Scientist: The target is an Rrf2 family transcriptional regulator from Streptococcaceae.

Target sequence: MKNSYKTSDAIHILIYIELYKGEREMTSTAIAKSVSSNPGVIRRLMAQLSQAGLISTQVGKAVPALTRQASDISMLDVYKAVETECHLLQVDQKTNQDCELGRNIKNVLSDSYDQIQTAADAEMARISLADLILSVESEINKEKTIKK

Starting minibinder: QLAKMTEEQKEKERKSLEEEYKKYLKNGGKGLFDEDDSPETKAEAVEMYDDVMPEEMKKVYLQ

Colleague: All structures and outcomes here are computed predictions, untested by experiment.

Scientist: The first round puts S16R and E44Y into the binder. What happens?

Colleague: It ranks far worse, with no reliable binding pose. Ser16 had hydrogen-bonded to target Arg43, which an arginine might repel. Glu44 lay against target Ala47 and hydrogen-bonded to Ser50, where tyrosine may be too bulky. The starting binder remains the working design.

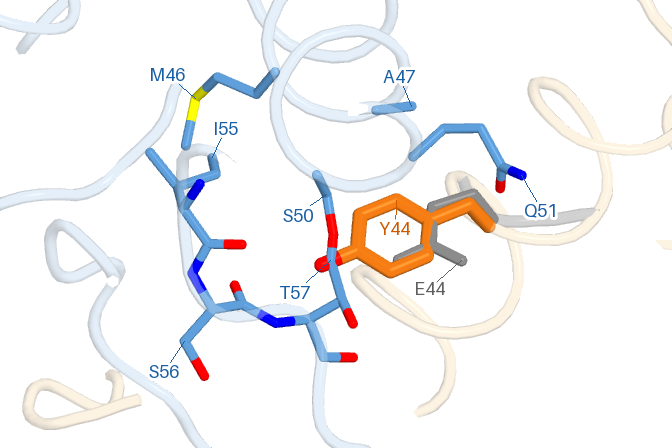
E44Y is overlaid on the earlier pose near target Ala47 and Ser50, with the old side chain gray, the new orange and target residues blue. The close-ups each come from a single predicted structure, whose polar contacts are dashed; some don't hold up in repeat predictions, and the text doesn't count them.

Scientist: What about L17R with L32Y?

Colleague: That is a much poorer predicted binder, again without a dependable pose. Leu17 in the first helix rested against target Arg43, so like charges could clash. Loop residue Leu32 bonded to target Arg44 through its backbone, which doesn't explain much about tyrosine.

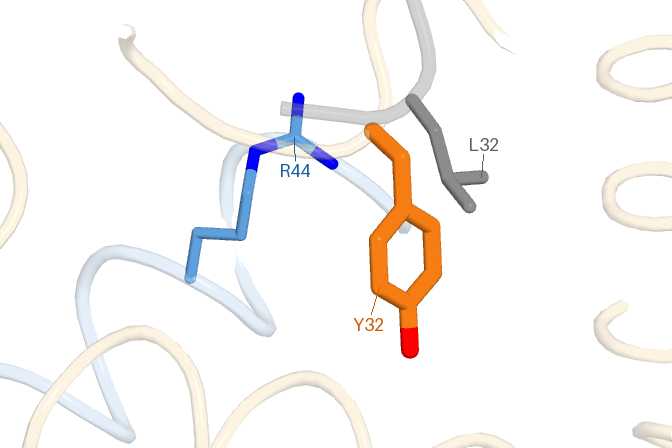
L32Y is overlaid on the earlier pose beside target Arg44.

Scientist: And K4E, M5Y and Q9E, near the binder's N-terminus?

Colleague: This ranks better and becomes the working design. Met5 only grazed the target, whereas Tyr5 lies against its Met26, Thr27, Ala62 and Val63 and hydrogen-bonds to the backbones of Met26 and Lys61. Glu4 makes little contact, and Glu9 keeps glutamine's packing despite the like charge of target Glu25. The ring plausibly anchors this loop, though no variant isolates it.

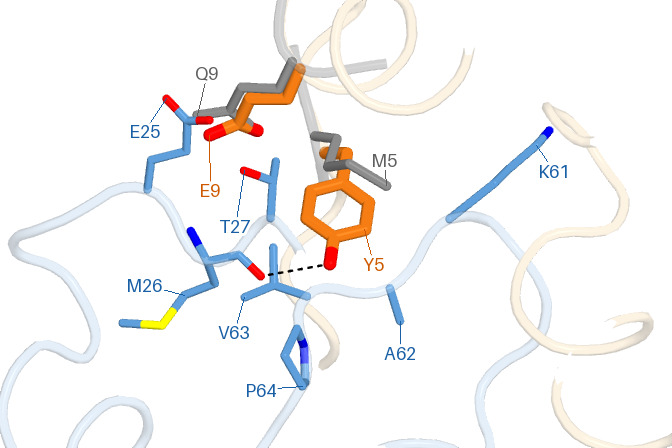
M5Y and Q9E are shown with target Glu25, Met26, Thr27 and Lys61 through Pro64.

Scientist: Next come L17K, L32K and M48S.

Colleague: They rank far worse, leaving the pose uncertain. Both lysines bring positive charge toward target Arg43 and Arg44. Met48 in the second helix covered target Met46, Ala47 and Ser50, and serine is probably too small and polar for that.

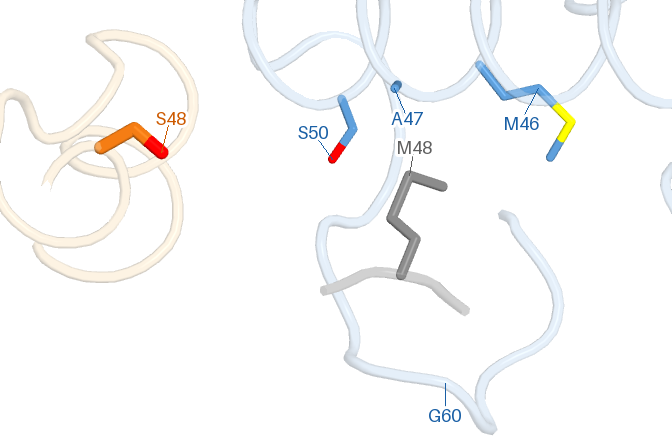
M48S is overlaid on the earlier pose near target Met46, Ala47 and Ser50.

Scientist: How do the loop mutations E4R, D36E and D37E fare?

Colleague: Predicted binding is much poorer, and no convincing pose emerges. Glu4 and Asp36 hardly met the target, but Asp37 formed a salt bridge with its Arg44. Glutamate keeps the charge, so the extra length may matter, or Arg4 may repel target Lys61.

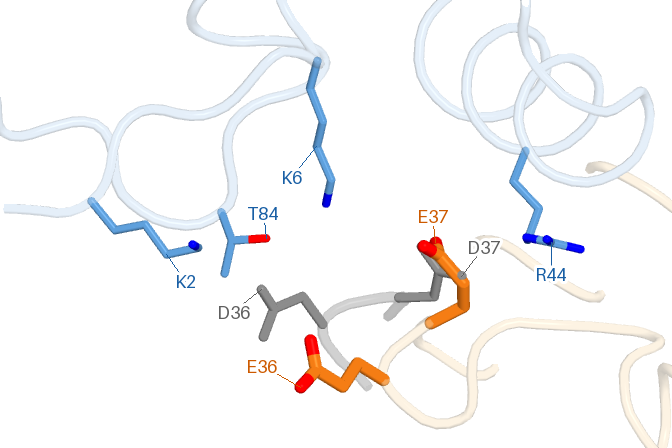
D36E and D37E are shown with target Lys2, Lys6, Arg44 and Thr84.

Scientist: Suppose we take Y5Q, D36T and Y49N.

Colleague: The variant ranks far worse and cannot be placed reliably. It removes the ring at position 5, an acid near target Lys6, and the Tyr49 ring that leaned on target Arg43. Smaller polar side chains probably cannot replace those broad surfaces.

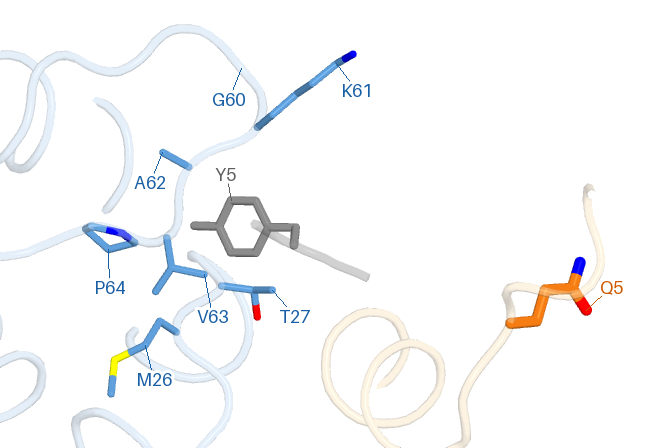
Y5Q is overlaid on the earlier pose near target Met26, Thr27 and Val63.

Scientist: What do E9Y, D37E and Y49Q give?

Colleague: A far poorer predicted binder, with no trustworthy pose. Glu9 had packed against target Glu25 and Thr27. Relieving that like-charge pairing may not offset altering Asp37 and Tyr49, the partners of target Arg44 and Arg43.

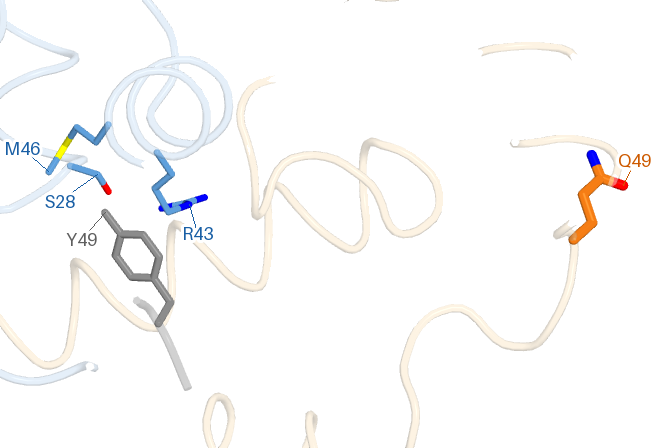
Y49Q is overlaid on the earlier pose near target Ser28, Arg43 and Met46.

Scientist: Then E4Y, L17F and M48Q?

Colleague: These rank far worse, and the pose is unresolved. Glu4 was peripheral, while Leu17 met target Arg43, where phenylalanine may fit differently. Glutamine approaches methionine in size, but its polar tip may suit target Met46 and Ala47 poorly.

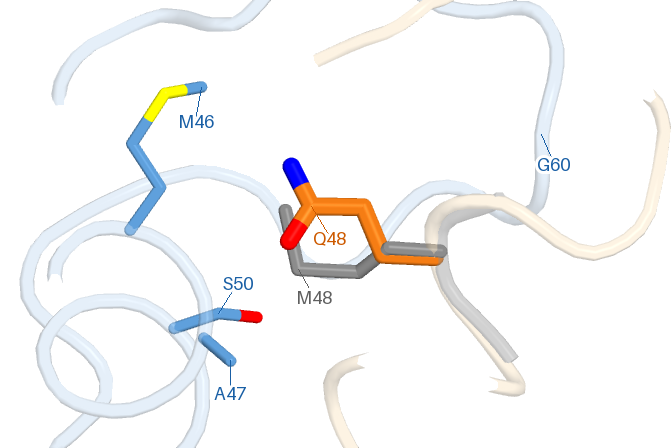
M48Q is overlaid on the earlier pose near target Met46, Ala47 and Ser50.

Scientist: Consider Y5G, K10Q and E13R.

Colleague: The ranking is much worse, with no credible pose. Lys10 had no lasting contact, but glycine strips away Tyr5's ring. Glu13 hydrogen-bonded to the side chain and backbone of target Ser28 and paired with its Arg43, so reversing the charge likely turns attraction into repulsion.

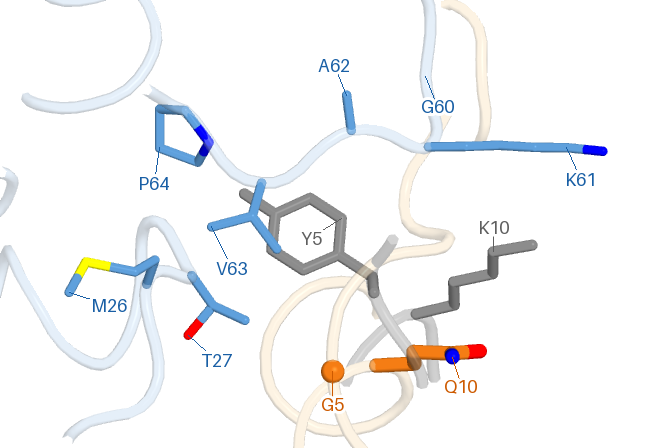
Y5G and K10Q are overlaid on the earlier pose near target Thr27 and Gly60 through Pro64.

Scientist: How about A3F, M48N and Y49I?

Colleague: That makes a much poorer predicted binder whose placement is uncertain. Ala3 sat against target Val63, backbone bonded to backbone, perhaps leaving little room for a ring. The other mutations may weaken the second helix's packing against target Met46 and Arg43.

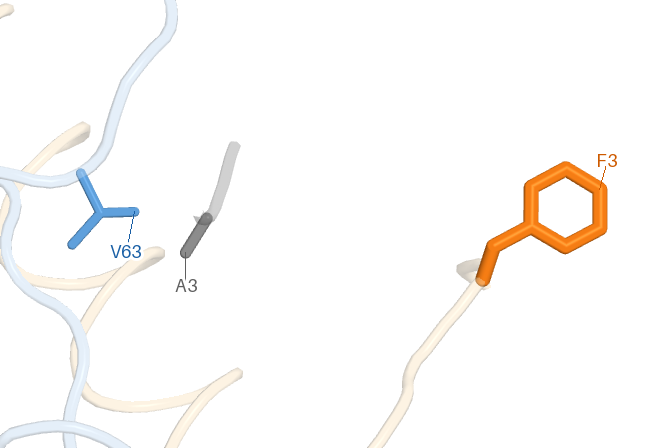
A3F is overlaid on the earlier pose beside target Val63.

Scientist: What follows from L2P, E44L and A45V?

Colleague: The result ranks better and is the new working design. Leu44 gives up the hydrogen bond to target Ser50 and packs against Ala47 and Gln51. Val45 reaches target Arg44, where alanine had only brushed Ala47. Pro2 loses leucine's contact with target Gln58, and Tyr5 trades its Met26 hydrogen bond and Thr27 contact for target Val59. Moderate nonpolar side chains seem to suit the target's helix, though the credit cannot be divided.

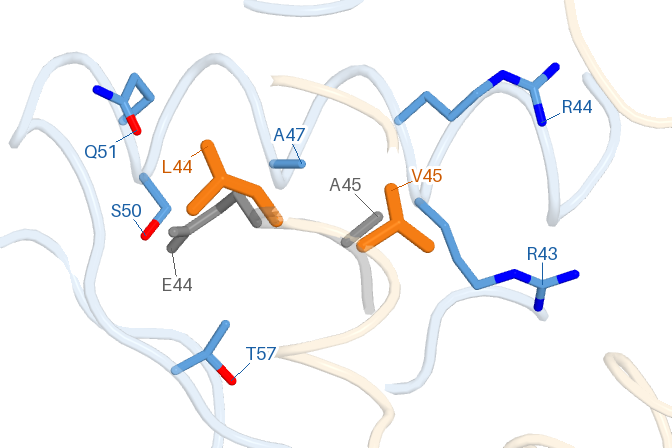
E44L and A45V are shown with target Arg44, Ala47, Ser50 and Gln51.

Scientist: And K12P, L17F and E20Y in the first helix?

Colleague: They rank far worse. Pro12 loses lysine's salt bridge to target Glu25 and may distort the helix. Tyr20 touches target Gly40 but forfeits the salt bridges to Arg43 and Arg44. Phe17 still meets target Arg43, so the lost charge pairs seem the likelier cause.

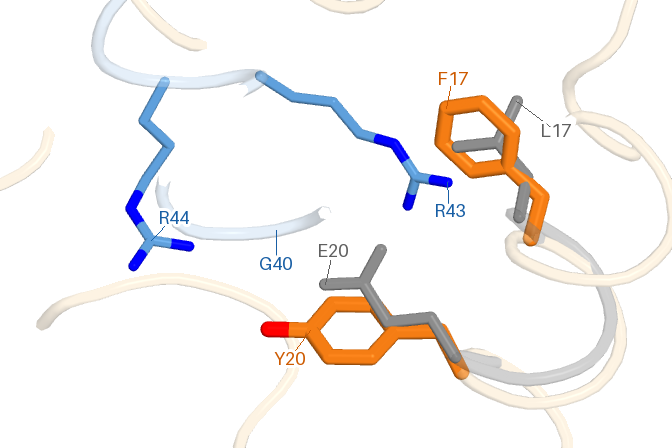
E20Y and L17F are shown with target Gly40, Arg43 and Arg44.

Scientist: What if aspartate goes in, as L17D and M48D?

Colleague: Predicted binding becomes far poorer, with no settled pose. An acid near target Arg43 sounds attractive, but Leu17 offered nonpolar packing there. Asp48 would put a charge against target Met46 and Ala47, which is probably costly.

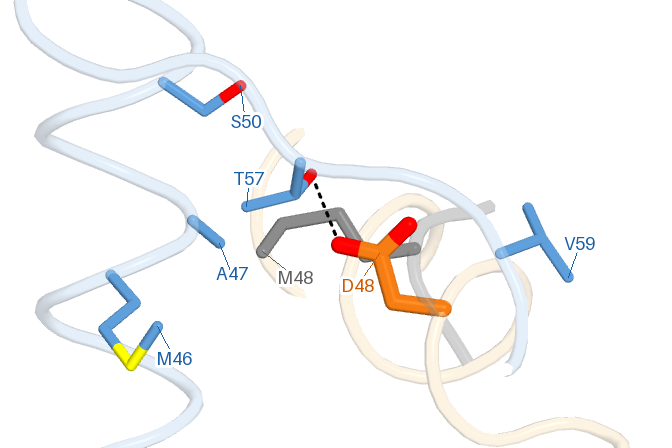
M48D is shown with target Met46, Ala47 and Val59.

Scientist: Where do E9Q, E13I and D51G land?

Colleague: Far worse in the ranking. Ile13 still touches target Thr27 but loses the Ser28 hydrogen bonds and the Arg43 salt bridge, and the binder's Ser16 moves from target Arg43 to Thr29. Gln9 and Gly51 hold no steady contact. Since glutamine served at position 9 initially, I suspect the loss of Glu13 most.

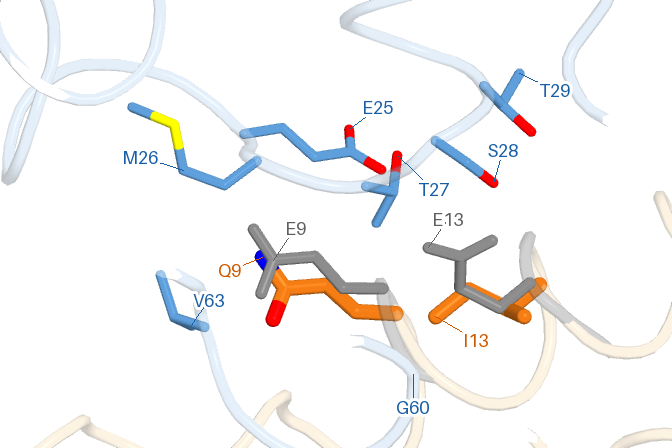
E13I and E9Q are shown with target Glu25, Thr27, Ser28 and Thr29.

Scientist: How do L25K and L32I do?

Colleague: They give a better predicted binder, which becomes the working design. Position 25 has no steady target contact either way, and Ile32 keeps the backbone bond to target Arg44. Elsewhere, the binder's Tyr61 gains packing and a hydrogen bond with that arginine, and Glu35 pairs with target Lys2, while Asp34 loses its bridge to Arg44. Any benefit is probably indirect, perhaps through loop shape.

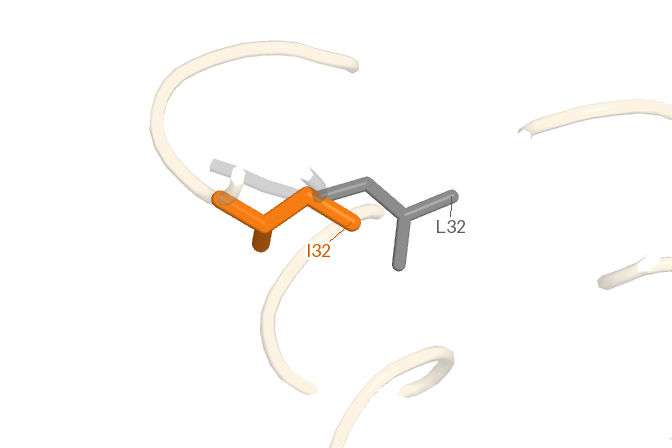
L32I is shown with no target residue near enough to draw.

Scientist: And E13I, I32T and Y49L?

Colleague: That combination ranks far worse, without a reliable pose. It removes Glu13's polar bonds and Tyr49's ring against target Arg43 and Val59. Threonine could keep the backbone bond at position 32, so its role is unclear.

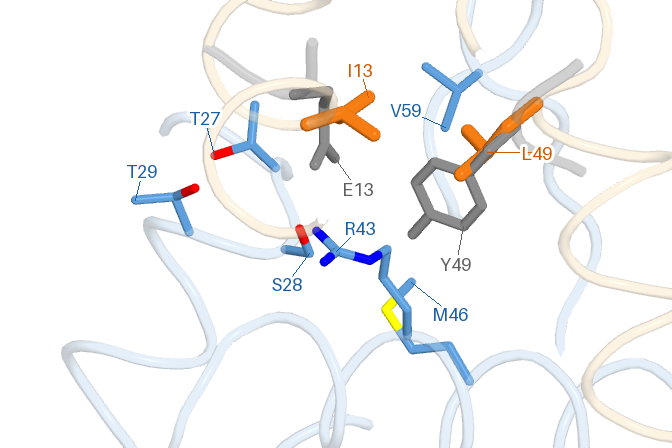
E13I and Y49L are overlaid on the earlier pose near target Ser28, Arg43 and Val59.

Scientist: Which design is best overall?

Colleague: The one carrying L2P, K4E, M5Y, Q9E, L25K, L32I, E44L and A45V. It ranks far better than the start, with a confidently predicted interface.

Final sequence: QPAEYTEEEKEKERKSLEEEYKKYKKNGGKGIFDEDDSPETKALVVEMYDDVMPEEMKKVYLQ

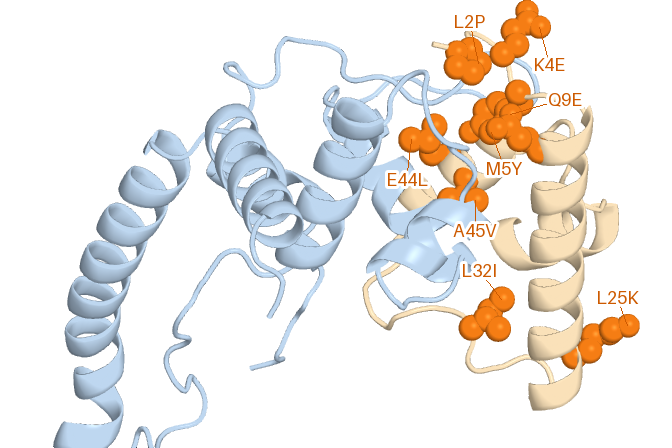
The final complex shows the target in pale blue, the binder in pale orange and the changed side chains as orange spheres.

Scientist: So what does this target want from a binder?

Colleague: The predictions favor surrounding its Arg43 and Arg44 with both charge and packing. The binder's Glu13, Glu20 and Asp37 supply salt bridges, Ser16 a hydrogen bond, and Leu17, Val45, Tyr49 and Tyr61 the packing. Glu13 also bonds to target Ser28, and Lys12 pairs with target Glu25.

They also favor tyrosine at binder position 5 against the target loop around Val63, nonpolar Leu44 and Met48 over target Ala47, and an aliphatic residue at 32. Avoid new positive charges near the arginines, polar or charged replacements at 17 and 48, and losing Glu13 or the rings at 5 and 49. Because mutations always came in groups, each preference remains an inference.